Student: Which surface of the target, a DUF192 domain-containing protein from Tistrella, does this two-helix minibinder cover?
Target: MLDQVLNRCRRGYRASLCLLIATMMLAANCAWAWPAVAARSWPSAVIQAQALPEQPLEPLAIRPAEGGKARMFRVEVARSHEARTMGLMFRSDLDADRGMLFVFPEDSQPTMWMRNTYVPLDMLFLDAEGVVVDIAADTVPLTDTPIGSKHAARAVLELNAGTARLLGIRPGDTVVHAEFPLD
Starting binder: GRKLTRAERRQDFADWLRRQLAEVKAAKEEQRERADESDEEDREEDEDYLDKLEMMEELIERLLA

Modelled complex:
Amino acid sequence: MLDQVLNRCRRGYRASLCLLIATMMLAANCAWAWPAVAARSWPSAVIQAQALPEQPLEPLAIRPAEGGKARMFRVEVARSHEARTMGLMFRSDLDADRGMLFVFPEDSQPTMWMRNTYVPLDMLFLDAEGVVVDIAADTVPLTDTPIGSKHAARAVLELNAGTARLLGIRPGDTVVHAEFPLD
Amino acid sequence: GRKLTRAERRQDFADWLRRQLAEVKAAKEEQRERADESDEEDREEDEDYLDKLEMMEELIERLLA
């Protein structure tokens, strides 16, 4: 977990992290100072002071249950605990064909929120096969109210608010993405 | 209506993917022709759309493999 946080922050602070690692390897007695500094300075300041860089975009489509044309998107995918916790926080906008796919290690009832999230969202709850089992539409920005589904879910797809209504996306539609292989 | 078997659902999904692939390939060809005719004002938007189509084509081909 911490390694994932440090790697993401390294896109903007890479030189500082490399120096810290090298210093720890060379000075065993300085190890006492490093844990205290890391605990005090790194975990909360790094996570809260900096937006994470955008994740690589991956293609995603939605297949209507009634058939017809794909609804095509390019999404970031949040696979780590850190990426899922950050989500779309601090983003000023989200292009109409963009979104974020949150992938969880097991079926569960994930709880989502709009903390630090300025962009209104539709949240599509997906089972292990990528089938939409529930939709929380038109979420309210900057709220901590938990948002979940009564159904078990393996993933959540976040899109701009209104997208599900505009495109006719409904429970039973299927998300098509590399995380949901044909077999 | 009649419920499809698992094999029939998988085949139906693969058939749908093949139709989407054909549409994406056709759209890519049309976009290449449009990009050749684009002025500079439209160039970035045309290149972005072509990139989106290429990414979608790769996904569909991967799922069908």

Tutor: It lies across strands bearing target P59, R63, M72, R74 and V176, and their neighbouring loops. All structures and outcomes here come from computation, not measurement. Each design is compared with the best so far, the incumbent.

Student: Evaluate L to R at position 59: is predicted binding better, worse or equivalent?

Tutor: Far worse. Binder L59, in the second helix, packs against target P59, H177 and A178. The mutant has no reliable pose, perhaps because this largely nonpolar patch cannot accommodate a charge.

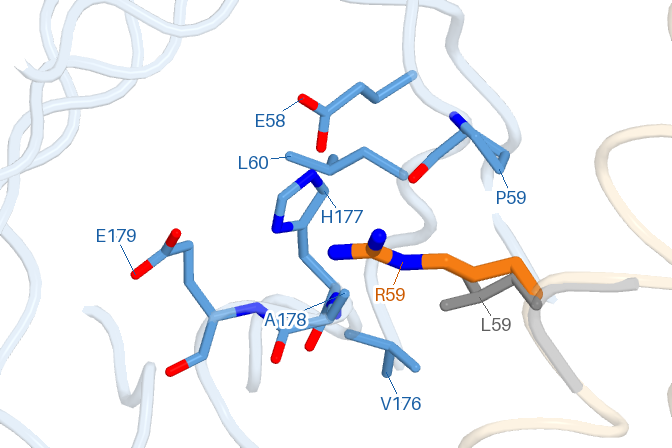
L to R at position 59, overlaid on the incumbent's pose, with the old side chain gray, the new orange, and target residues including P59, H177 and A178 blue. The close-ups each come from a single predicted structure, whose polar contacts are dashed; a bond that most other predictions lack is treated as absent in the text.

Student: Does F to T at position 13 reduce predicted affinity?

Tutor: No, it raises it, giving a new incumbent. In the first helix, F13 touches target R63, V176 and L182; threonine keeps only L182, while binder R10 gains a hydrogen bond to that residue's backbone. A smaller side chain may let the helix settle better.

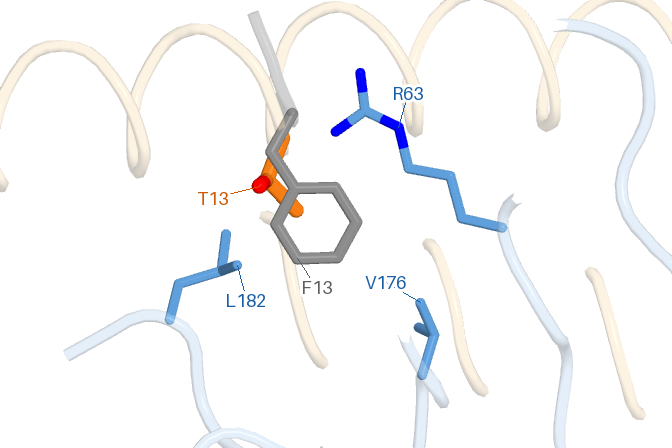
F to T at position 13, beside target R63, V176 and L182.

Student: Is modelled binding better after W to I at position 16 plus D to Q at position 48?

Tutor: No, far worse, with no dependable pose. Binder W16 rests on target R63 and A70 and hydrogen-bonds to the G68 backbone, while binder D48 forms a salt bridge with target R74. The mutations remove both ring and charge, so either could be responsible.

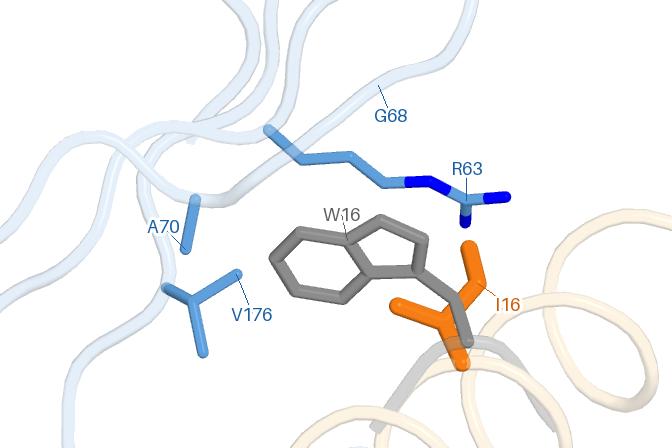
W to I at position 16, overlaid on the incumbent's pose near target R63, G68 and A70.

Student: Does L to E at position 53 gain or lose predicted affinity?

Tutor: Neither; it is roughly conserved. Binder L53 grazes target M72, and glutamate makes no lasting contact. The pose shifts, trading salt bridges to target R74 and D97 for packing on A61 and V176, which may balance out. The incumbent stays.

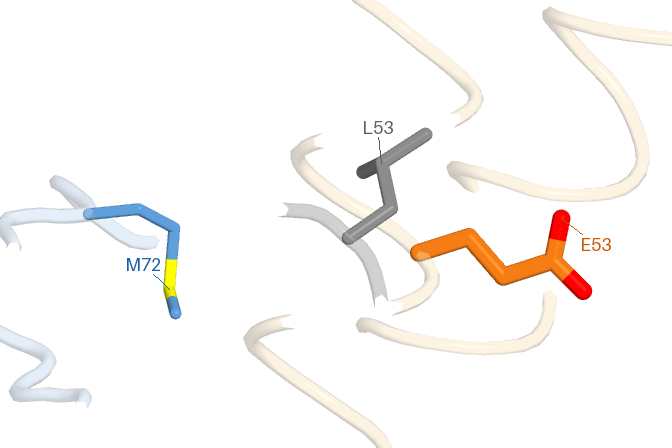
L to E at position 53, near target M72.

Student: True or false: L to I at position 53 weakens computed binding.

Tutor: True. Isoleucine also loses the light touch on target M72, although binder R6 gains packing on target E129. The contacts don't explain why it fares worse than glutamate.

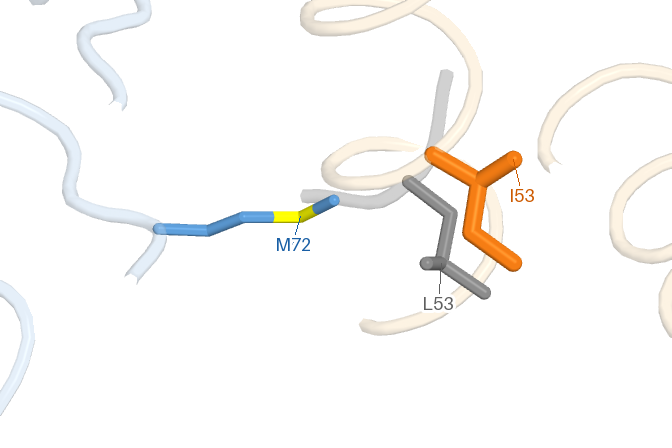
L to I at position 53, near target M72.

Student: Does predicted binding rise after D to Y at position 12 plus W to Y at position 16?

Tutor: No, it falls steeply, and no trustworthy pose emerges. Tyrosine lacks the charge that pairs binder D12 with target R63, and may not reproduce tryptophan's bond to target G68. The two effects cannot be separated.

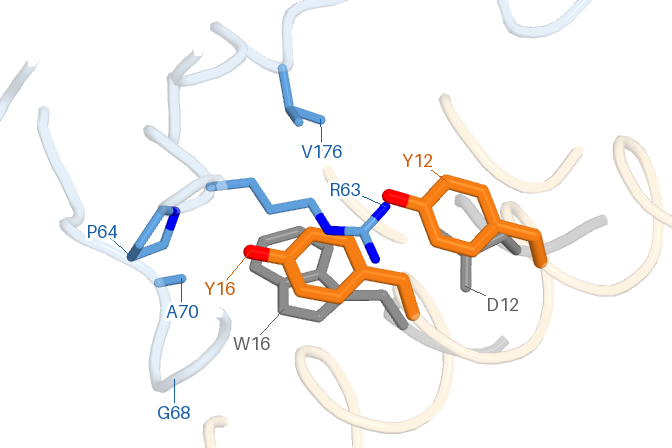
D to Y at position 12 and W to Y at position 16, overlaid on the incumbent's pose near target R63, G68 and A70.

Student: How does the prediction rate D to S at position 48?

Tutor: As a worse binder. Short, neutral serine loses the salt bridge to target R74 and finds no replacement, suggesting the acid is useful despite the nearby negative charge of target D97.

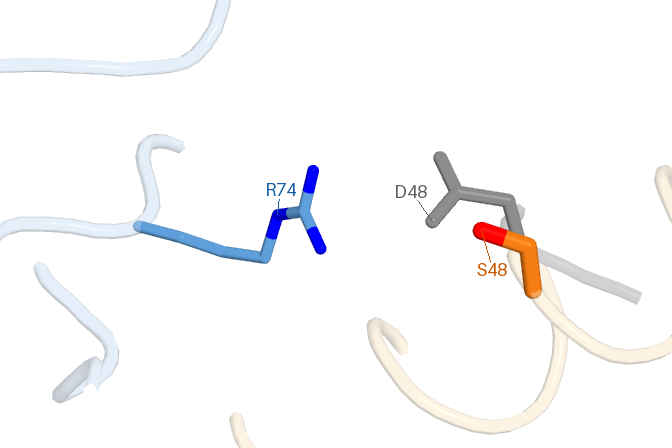
D to S at position 48, near target R74.

Student: Does L to R at position 17 plus L to F at position 63 reduce modelled affinity?

Tutor: Yes, greatly, leaving the pose uncertain. Binder L17 packs on target L182, and binder L63 brushes the target's V176 to L182 stretch. A buried charge, an oversized ring or both could be the cause.

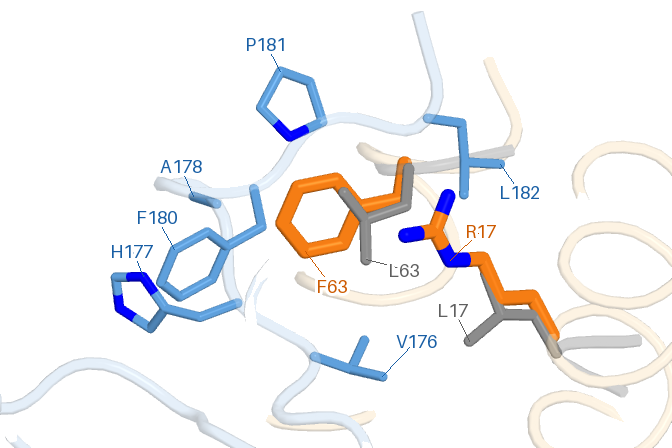
L to R at position 17 and L to F at position 63, overlaid on the incumbent's pose near target V176, F180 and L182.

Student: Is predicted binding better after W to F at position 16?

Tutor: No, much worse. Phenylalanine still lies on target R63 but loses A70 and the G68 backbone bond. Tryptophan's larger ring and its NH donor both seem to matter.

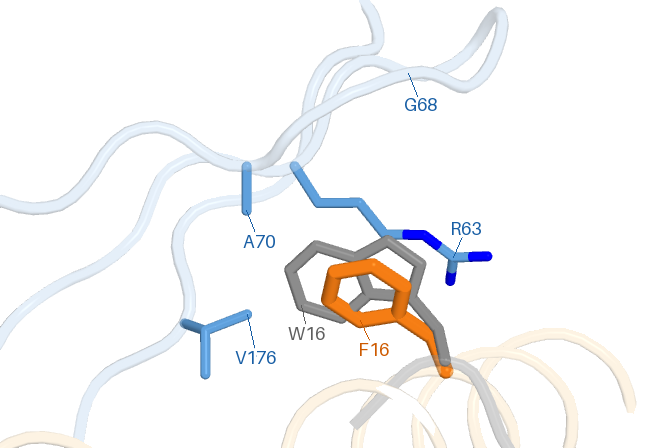
W to F at position 16, beside target R63, G68 and A70.

Student: Is affinity expected to be gained or lost with R to Y at position 10?

Tutor: Lost. Tyrosine keeps the packing on target L182 but gives up arginine's hydrogen bond to its backbone. Binder L63 now packs on L182 too, apparently without compensating.

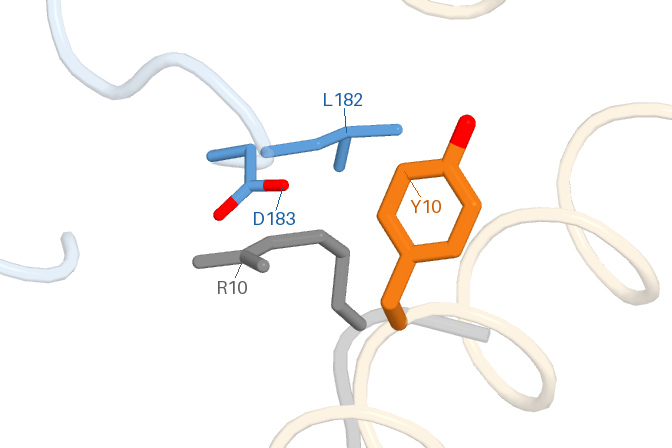
R to Y at position 10, beside target L182 and D183.

Student: True or false: D to E at position 12 plus Y to E at position 49 weakens predicted binding.

Tutor: False, it strengthens it, and this becomes the incumbent. The longer acid at 12 keeps the salt bridge to target R63, while neither residue at 49 holds a target contact. Binder R6 and L17 gain packing on target E129 and V176 respectively, and binder R19 no longer sits close to the like-charged R63, though binder R10 loses its backbone bond. Neither mutation can be credited alone.

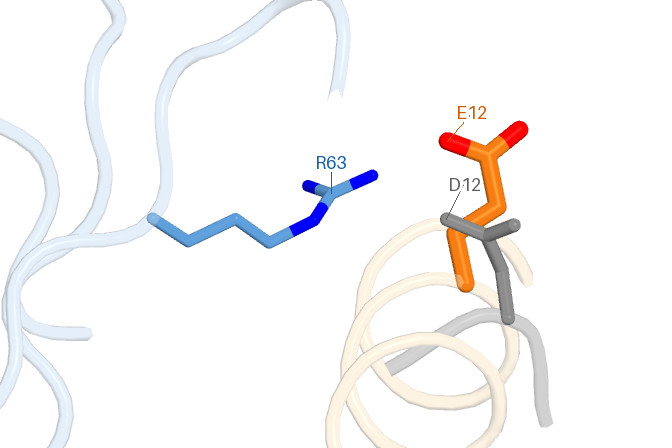
D to E at position 12, beside target R63.

Student: Does computed binding rise after R to H at position 9?

Tutor: Yes, and this is the next incumbent. Binder R9 forms a salt bridge with target E129; histidine instead packs on target V131 and T174 and hydrogen-bonds to T174. That compact fit plausibly outweighs an exposed charge pair, especially as binder R10 also pairs with E129.

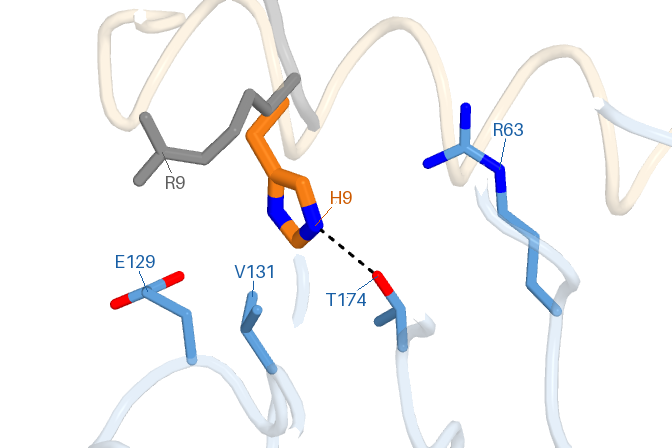
R to H at position 9, near target E129, V131 and T174.

Student: Evaluate R to W at position 10: better, worse or equivalent in the prediction?

Tutor: Worse. Tryptophan packs on target E129 and D183 in place of arginine's E129 salt bridge and L182 contact. Its bulk may also disturb binder H9, which loses its V131 packing and T174 hydrogen bond.

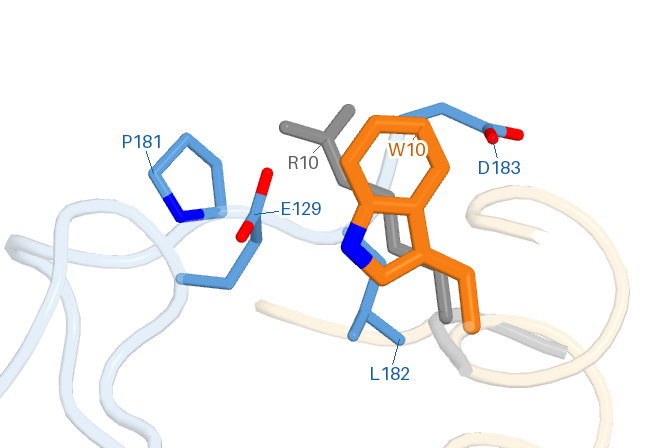
R to W at position 10, near target E129, L182 and D183.

Student: Does R to H at position 10 plus E to R at position 33 reduce predicted affinity?

Tutor: No, it leaves it about the same, and the incumbent stands. Histidine keeps the packing on target L182 and hydrogen-bonds to its backbone and to E129, perhaps making up for the salt bridge. Binder position 33 has no steady target contact either way.

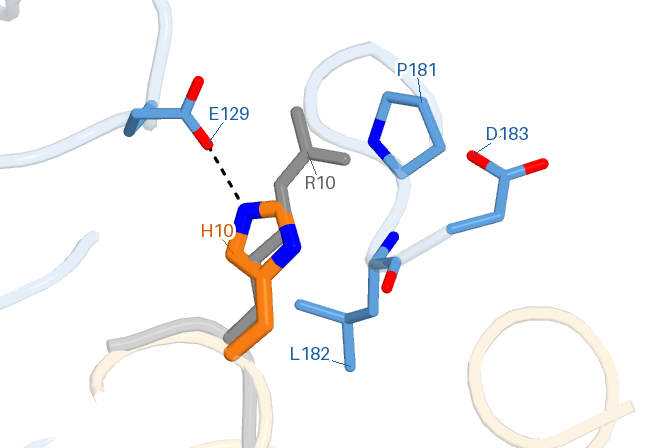
R to H at position 10, near target E129 and L182.

Student: Is modelled binding better after K to Q at position 52?

Tutor: No, far worse. Binder K52, in the second helix, packs along target R74 despite their like charges and pairs with target D97. Glutamine only skims them. Binder D48 also loses its R74 bridge, and binder M55 loses target L57 and E58, so lysine probably steadies this whole region.

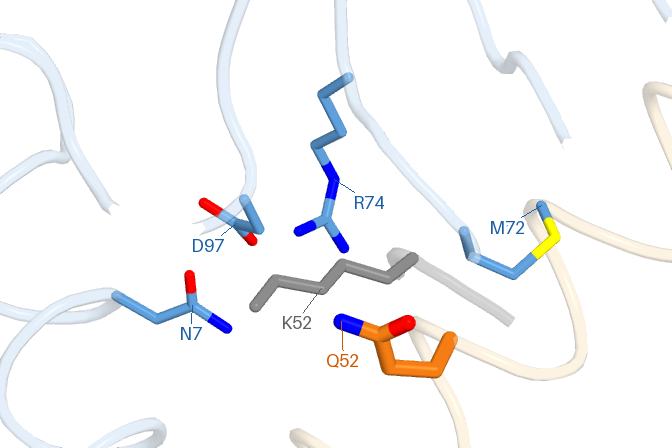
K to Q at position 52, near target M72, R74 and D97.

Student: Does R to E at position 10 gain or lose computed affinity?

Tutor: It loses. Glutamate packs on target L182 and D183 and bonds to the D183 backbone, but puts a negative charge near acidic E129 and D183. Repulsion likely replaces the salt bridge.

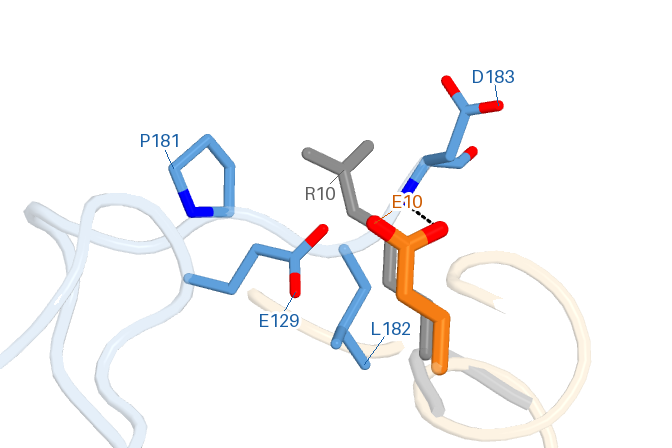
R to E at position 10, near target E129, L182 and D183.

Student: True or false: H to R at position 9 plus K to F at position 52 weakens predicted binding.

Tutor: True. Arginine returns to target E129, abandoning V131 and T174. Phenylalanine packs on target P59, M72, F73 and R74 but cannot pair with D97, and binder E49 replaces D48 as R74's partner. Since the first mutation undoes an earlier gain, phenylalanine's own effect is unclear.

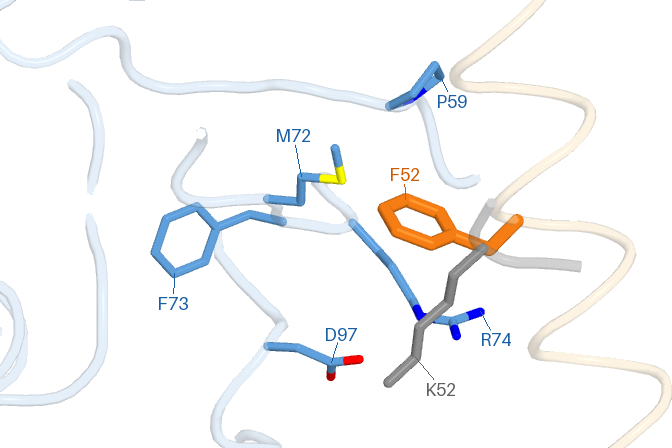
K to F at position 52, near target P59, M72, F73, R74 and D97.

Student: Which design is best overall?

Tutor: The one carrying F to T at position 13, D to E at position 12, Y to E at position 49 and R to H at position 9. It is predicted to bind far better than the start, with a confidently modelled interface.
Final binder: GRKLTRAEHRQETADWLRRQLAEVKAAKEEQRERADESDEEDREEDEDELDKLEMMEELIERLLA

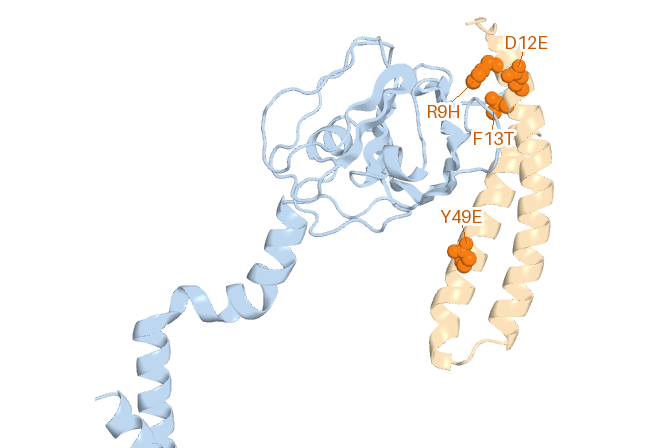
The final complex, with the target pale blue, the binder pale orange and side chains that differ from the start as orange spheres.

Student: What does this target want from a binder?

Tutor: On the first helix, the predictions favor tryptophan at 16 against target R63, G68 and A70, an acid at 12 and a small threonine at 13 beside R63, and histidine at 9 on V131 and T174. Position 10 suits arginine, or possibly histidine, facing target E129 and L182.

On the second helix, they favor an acid at 48 for target R74, lysine at 52 for D97, and leucine at 59 against P59, H177 and A178. Binder M55 and M56 add nonpolar packing, though neither is varied here.

They disfavor shrinking binder W16, swapping D48 or K52 for a neutral polar residue, arginine at 59, isoleucine at 53, and tyrosine, tryptophan or glutamate at 10.